Interviewer: A tryptophan on a helix, with acidic residues nearby, marks this site on a bacterial EthD domain-containing protein.

The target sequence is: MLKFMVVVYRRADLTPEQFRRHFEQVHGPLAKKLPGLRRYVQNYVGADSSRESPGWDAIVELYFDDRAAMEAAWESAEGAASDADLPEFADMARTTWSVVEEVGVLP

The starting nanobody sequence is: QVQLVESGGGMVQPGGSLRLSCAASGFTVSDYWMSWVRRAPGKGPEWVSDIAGKDGRTYYADSVKGRFTISRDNAKNTLYLQMNSLKPEDTALYYCVKYRPFTPPEGWSWGQGTQVTVSS

In silico complex, binder last:
């Protein structure tokens, strides 16, 4: 299982509500169609009055069987459609991504 | 089959202007991130500008902000780069690129490039 993560920053001209509505209701349906995608999770910054905002607005987790499956998903027509939607809600100058190594310290 | 054909390069004096064109076929330009990337002699590739999204949001490298303008004509399926106030450091082979986030550069689609030479 390979895990890919995206740290998403909201476009400055969108409110958090506008960002979440588009991401959840428009982008999510596009992204879930990626071939070979096993799991897709959007994590939004939650309410926490004891801490300052982290700066980013969401973290996305995507799971594939392996690198070949993930790269095929990016190359697919569904990947192209998902990529084309990103600028509708994300600040692409700040948004970053990587393959990650998941280490279960507590099962 | 994806094809990208650049044109509009040439020799120009410092302070001059050029407009590069990229005719695309095999895909719809507005469905993808489209980029201009340049390679100066003896240097690696340098990102210049992107256009993406339904609204055609644009992004620029600091070295070209205020001087270059990326645009697209969806009816002609064509990408443009208007280059003003050209400097000798802008001398490079300019590529039109169908860009894919999350993929390495060898997974992108590249044109053959058009040469821009800025010299007196």
């Amino acid at each position: 299982m390979l895990k890919f993560m995206v740290v998403v920053y909201r476009r400055a001209d969108l409110t958090p509500e506008q960002f979440r509505r588009h991401f959840e209701q428009v982008h999510g349906p596009l992204a879930k169609k990626l071939p070979g995608l096993r799991r897709y999770v959007q994590n939004y910054v939650g309410a926490d009055s004891s801490r300052e905002s982290p700066g980013w607005d969401a973290i996305v987790e995507l799971y594939f069987d392996d690198r070949a499956a993930m790269e095929a998903a990016w190359e697919s027509a569904e990947g192209a459609a998902s990529d084309a939607d990103l600028p509708e809600f994300a600040d692409m100058a700040r948004t970053t991504w990587s393959v990650v190594e998941e280490v279960g310290v507590l099962p | 089959q994806v094809q990208l054909v650049e044109s509009g390069g040439g020799m120009v004096q410092p302070g001059g202007s050029l407009r590069l064109s990229c005719a695309a076929s095999g895909f719809t330009v507005s469905d993808y991130w489209m980029s201009w990337v340049r390679r100066a002699p003896g240097k690696g590739p340098e990102w210049v500008s992107d256009i993406a999204g339904k609204d055609g949001r644009t992004y620029y490298a600091d070295s070209v902000k205020g001087r270059f303008t990326i645009s697209r004509d969806n009816a002609k399926n064509t990408l443009y780069l208007q280059m003003n106030s050209l400097k000798p450091e802008d001398t490079a082979l300019y590529y039109c690129v169908k860009y894919r986030p999350f993929t390495p550069p060898e997974g992108w689609s590249w044109g053959q490039g058009t040469q821009v030479t800025v010299s007196s």

What kind of evidence do we have?

Designer: The structures and binding effects are all computed, and it would take experiments to confirm them.

Interviewer: Round one mutates the binder with A52F, K54N and R57W. Is that affinity-enhancing, affinity-reducing or neutral?

Designer: Affinity-reducing, by prediction. Beforehand, A52 grazes target P87, K54's backbone hydrogen-bonds to target E88, and R57 lies against target R11 while forming a salt bridge with D13. The variant has no reliable pose, and no single mutation can be blamed.

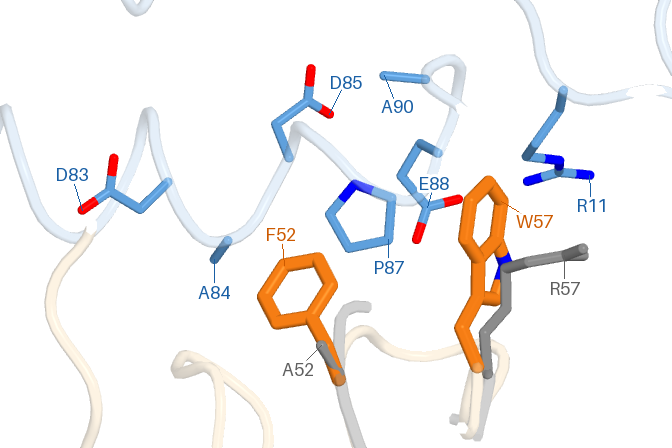
R57W and A52F are overlaid on the earlier pose near target R11, P87 and E88, with old side chains gray, new ones orange and target residues blue. These views use one predicted model apiece and draw its polar contacts as dashes; the discussion ignores those that don't recur across predictions.

Interviewer: Describe the effect of D31I with R57D.

Designer: Decline, as modelled. D31 only brushes target A80 and A84. Aspartate at 57 could repel target D13, the arginine's former partner, but the new placement is uncertain and either mutation may contribute.

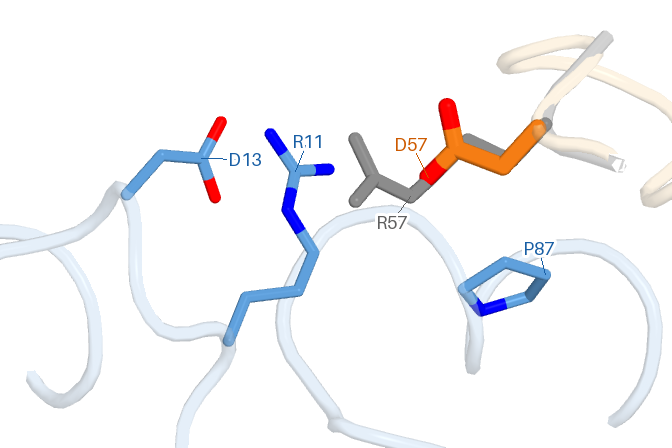
R57D is overlaid on the earlier pose beside target R11, D13 and P87.

Interviewer: If F102I were made, would binding suffer?

Designer: Yes, predicted binding suffers. F102, in the binder's CDR3 loop, nestles among target F4, V6, W74, L86 and W97. Isoleucine is hydrophobic too, yet gives no dependable pose, suggesting that this pocket prefers a broad, flat ring.

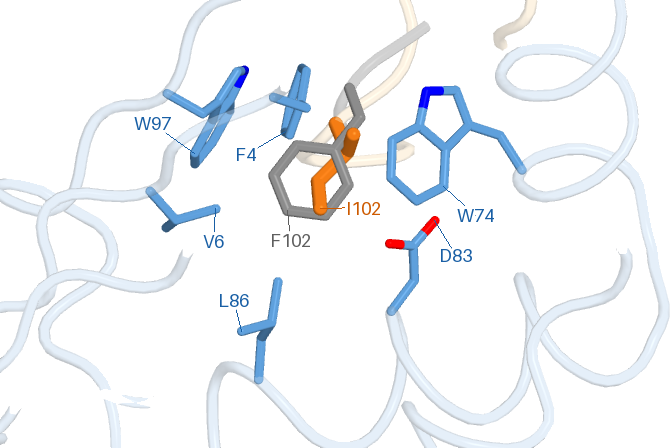
F102I is shown among target F4, V6, W74, L86 and W97.

Interviewer: How would you categorise A52V, K54F and F102S together?

Designer: Strongly affinity-reducing in the prediction, with no settled pose. A small polar serine replaces the ring in the hydrophobic pocket. That is a plausible cause, although the two CDR2 mutations near target P87 and E88 could add to it.

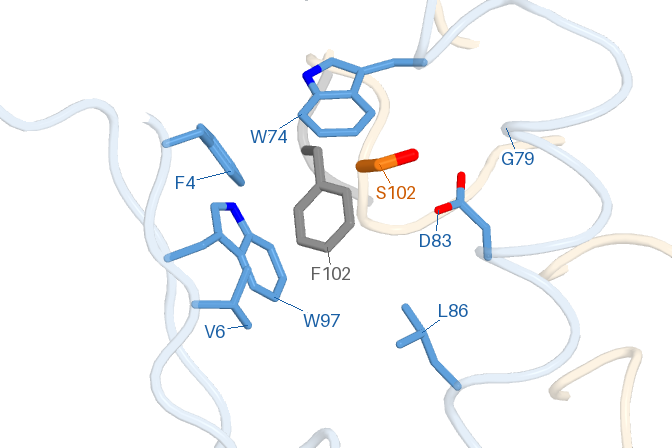
F102S is overlaid on the earlier pose among target F4, V6, W74 and W97.

Interviewer: A verdict on R57A with R100K?

Designer: Decline, computationally. Alanine cannot keep R57's salt bridge. R100 pairs with target E75 and D83 and hydrogen-bonds to the backbone of W74. Lysine keeps the charge but may not span those partners, though no trustworthy pose shows this. The start remains the running best.

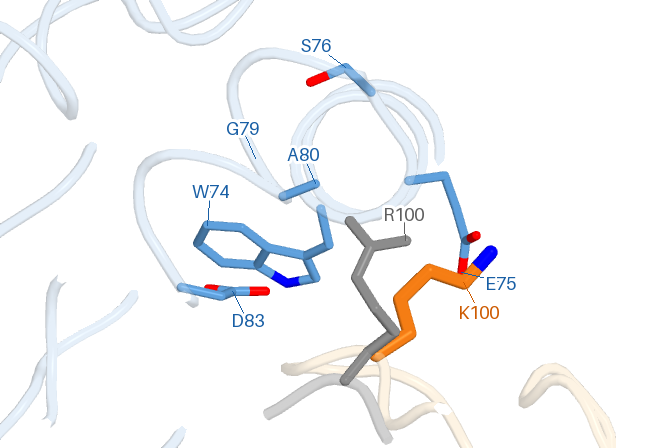
R100K is overlaid on the earlier pose near target W74, E75 and D83.

Interviewer: Would binding suffer with R57Y alone?

Designer: No, it is predicted to improve. Arginine puts a positive charge beside the target's positive R11. Tyrosine instead hydrogen-bonds to R11 and rests against it, P87 and E88. Less repulsion and better packing probably outweigh the lost salt bridge to target D13. R57Y joins the running best.

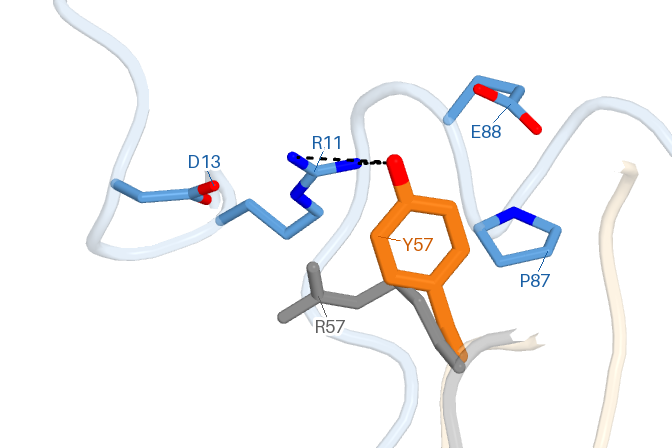
R57Y is shown with target R11, D13, P87 and E88.

Interviewer: Which category fits W33Y with Y57I?

Designer: About affinity-neutral, as computed. Y33 keeps the tryptophan's packing against target P87 and M92 but loses its contacts with D83, including a hydrogen bond to the backbone. I57 only skims target R11 and P87. Binder Y59 gains a hydrogen bond to target M92's backbone, which may compensate. The running best keeps W33 and Y57.

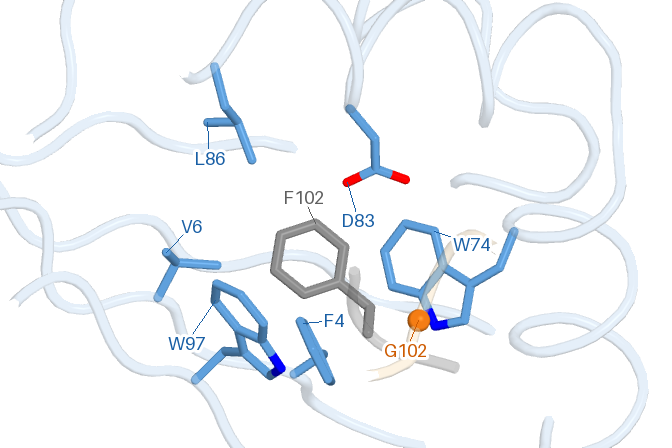
Interviewer: And F102G, also made on the R57Y design?

Designer: Decline, and a large predicted one. Glycine offers no side chain to the pocket lined by target F4, V6, W74, L86 and W97, and may loosen the loop too. No convincing pose emerges. This round precedes the W33Y pair in the series, and both are compared with the same running best.

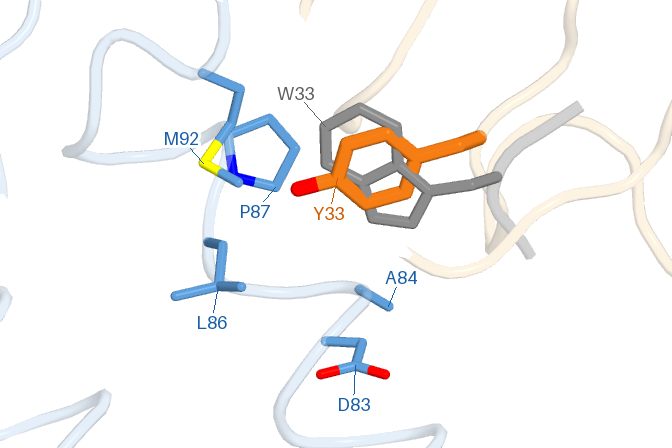
W33Y is shown with target D83, P87 and M92, following the view of F102G among target F4, V6, W74 and W97.

Interviewer: If P101F and F102G were made together, would binding suffer?

Designer: Yes, severely, according to the prediction. P101 normally lies against target D83 and L86, next to F102 in its pocket. The variant cannot be placed reliably, so a ring one position earlier apparently cannot stand in for F102.

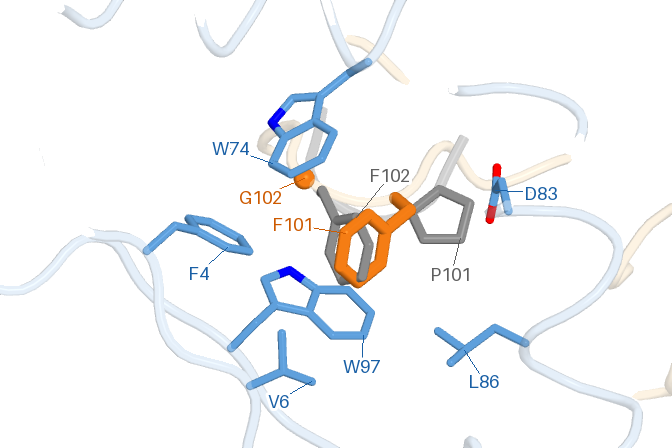
P101F and F102G are shown with target F4, W74, D83, L86 and W97.

Interviewer: Categorise W33K with G53M.

Designer: Strongly affinity-reducing, as modelled. Lysine lacks the aromatic face that W33 lays on target D83, P87 and M92. Methionine may crowd the spot where G53 approaches target A84, P87 and E88. Without a dependable pose, both explanations are tentative.

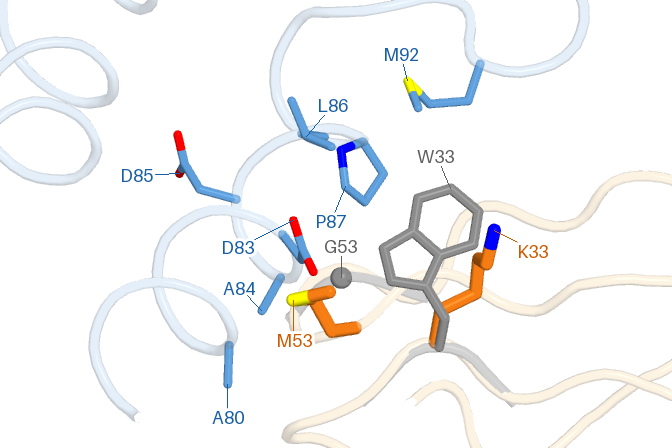
W33K and G53M are overlaid on the earlier pose near target D83, A84, P87 and M92.

Interviewer: What is your word for D31R?

Designer: Decline, in predicted binding. This CDR1 aspartate lightly touches target A80 and A84, while arginine just reaches A84. Binder D55 also no longer sits close to the like charge of target E88, which ought to help. The contacts don't explain this result.

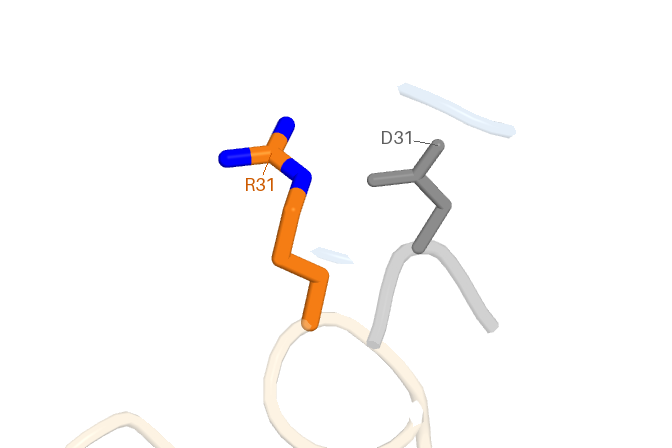
D31R is shown with no target residue close enough to be drawn.

Interviewer: Would Y57A with P101F hurt binding?

Designer: Yes, it is expected to. Alanine cannot supply Y57's hydrogen bond to target R11 or its ring packing, and phenylalanine may fit poorly where P101 meets target D83 and L86. The pose is unresolved and the effects are inseparable. The running best still carries only R57Y.

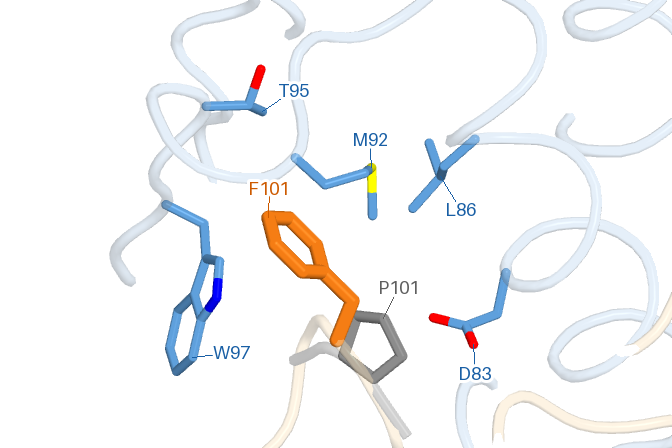
P101F is shown with target D83, L86, M92 and W97.

Interviewer: Where do you class R100Y with P101L?

Designer: Affinity-enhancing, by prediction, and both carry forward. In the running best, R100 hydrogen-bonds to target W74's backbone and touches A80, whereas Y100 leans on target E75. L101 keeps proline's contact with target D83 and trades L86 for M92 and W97. Unlike proline, leucine has a backbone NH, and its backbone now hydrogen-bonds to D83. That could help, but neither mutation is tested alone.

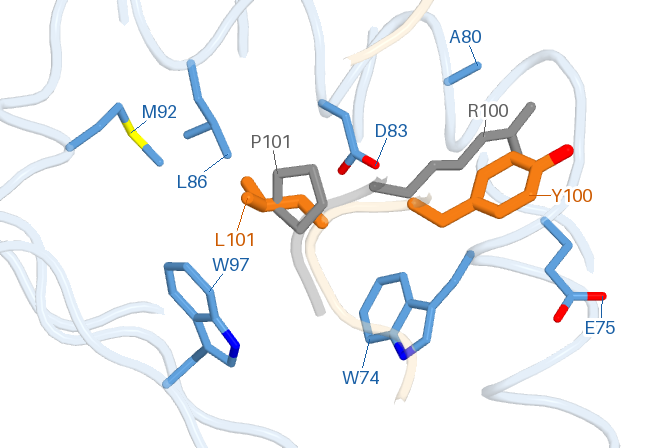
P101L and R100Y are shown with target E75, D83, M92 and W97.

Interviewer: Sum up D31Y.

Designer: Decline, a steep one in the model. D31 has only glancing contact with target A80 and A84, and the tyrosine variant lacks a credible pose, so the cause is unclear. D31 stays.

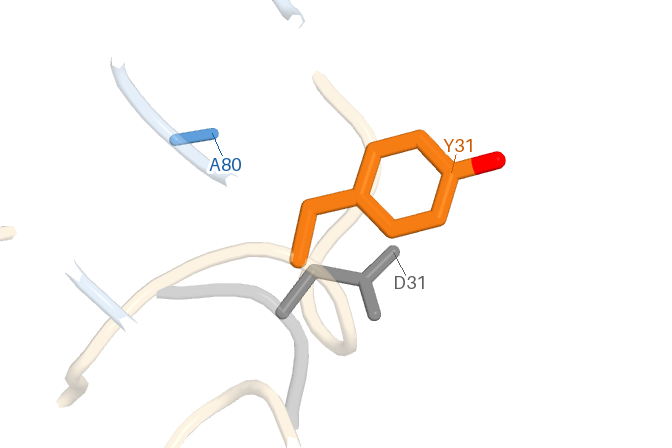
D31Y is shown beside target A80.

Interviewer: If D55Y, Y100F and T103L were made, would binding suffer?

Designer: No, computed binding improves, and all three enter the running best. Y55 packs against target E88, where aspartate brings a like charge. F100 adds target W74 to the E75 contact, and L103 reaches target E71 as well as threonine's partners, W74 and E75. Charge relief and broader packing may both help, although binder Y57 stops packing against target R11.

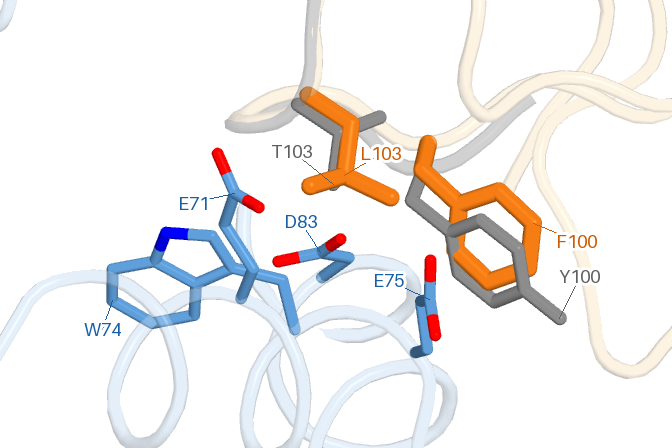
T103L and Y100F are shown with target E71, W74 and E75.

Interviewer: How do you categorise Y55G with L103S?

Designer: Affinity-enhancing, as predicted, so both are kept. G55 scarcely meets target E88, and S103 only brushes target E71, W74 and E75, where the larger side chains pack. Binder F102 also loses its contact with target L86. These contacts don't account for the gain, but bulk at 55 and 103 appears unnecessary.

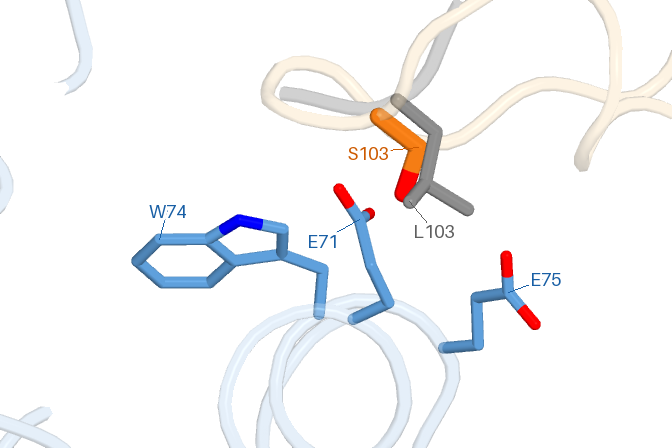
L103S is shown with target E71, W74 and E75.

Interviewer: Which design is best overall?

Designer: That one, which differs from the start by D55G, R57Y, R100F, P101L and T103S. Its predicted binding is far better than the start's, and its interface is modelled with confidence.

Its sequence is: QVQLVESGGGMVQPGGSLRLSCAASGFTVSDYWMSWVRRAPGKGPEWVSDIAGKGGYTYYADSVKGRFTISRDNAKNTLYLQMNSLKPEDTALYYCVKYFLFSPPEGWSWGQGTQVTVSS

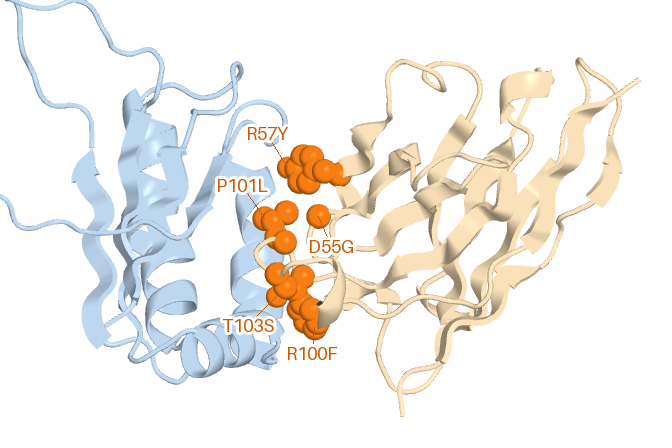
The whole final complex shows the target in pale blue and the binder in pale orange, with side chains that differ from the start as orange spheres.

Interviewer: What does this target want from a binder?

Designer: The predictions favor a hydrophobic CDR3 built around F102, whose ring sits among target F4, V6, W74 and W97. Beside it, they favor an aromatic residue at 100 against target W74 and E75, together with leucine at 101, which reaches target M92 and W97 and offers its backbone to D83.

Around target P87, they favor an aromatic ring at binder position 33 and tyrosine at 57, which ends up hydrogen-bonded to target R11 and E88. There is some latitude, since Y33 with I57 does about as well. In the final model, binder Y32 and Y59 add packing on target A80 and M92 respectively, and binder K54 forms a salt bridge with target D85. Small, uncharged residues suffice at binder positions 55 and 103.

The predictions argue against replacing F102 with something smaller and nonaromatic, or exchanging binder D31 for arginine or tyrosine. They also suggest avoiding like charges beside target R11 and E88.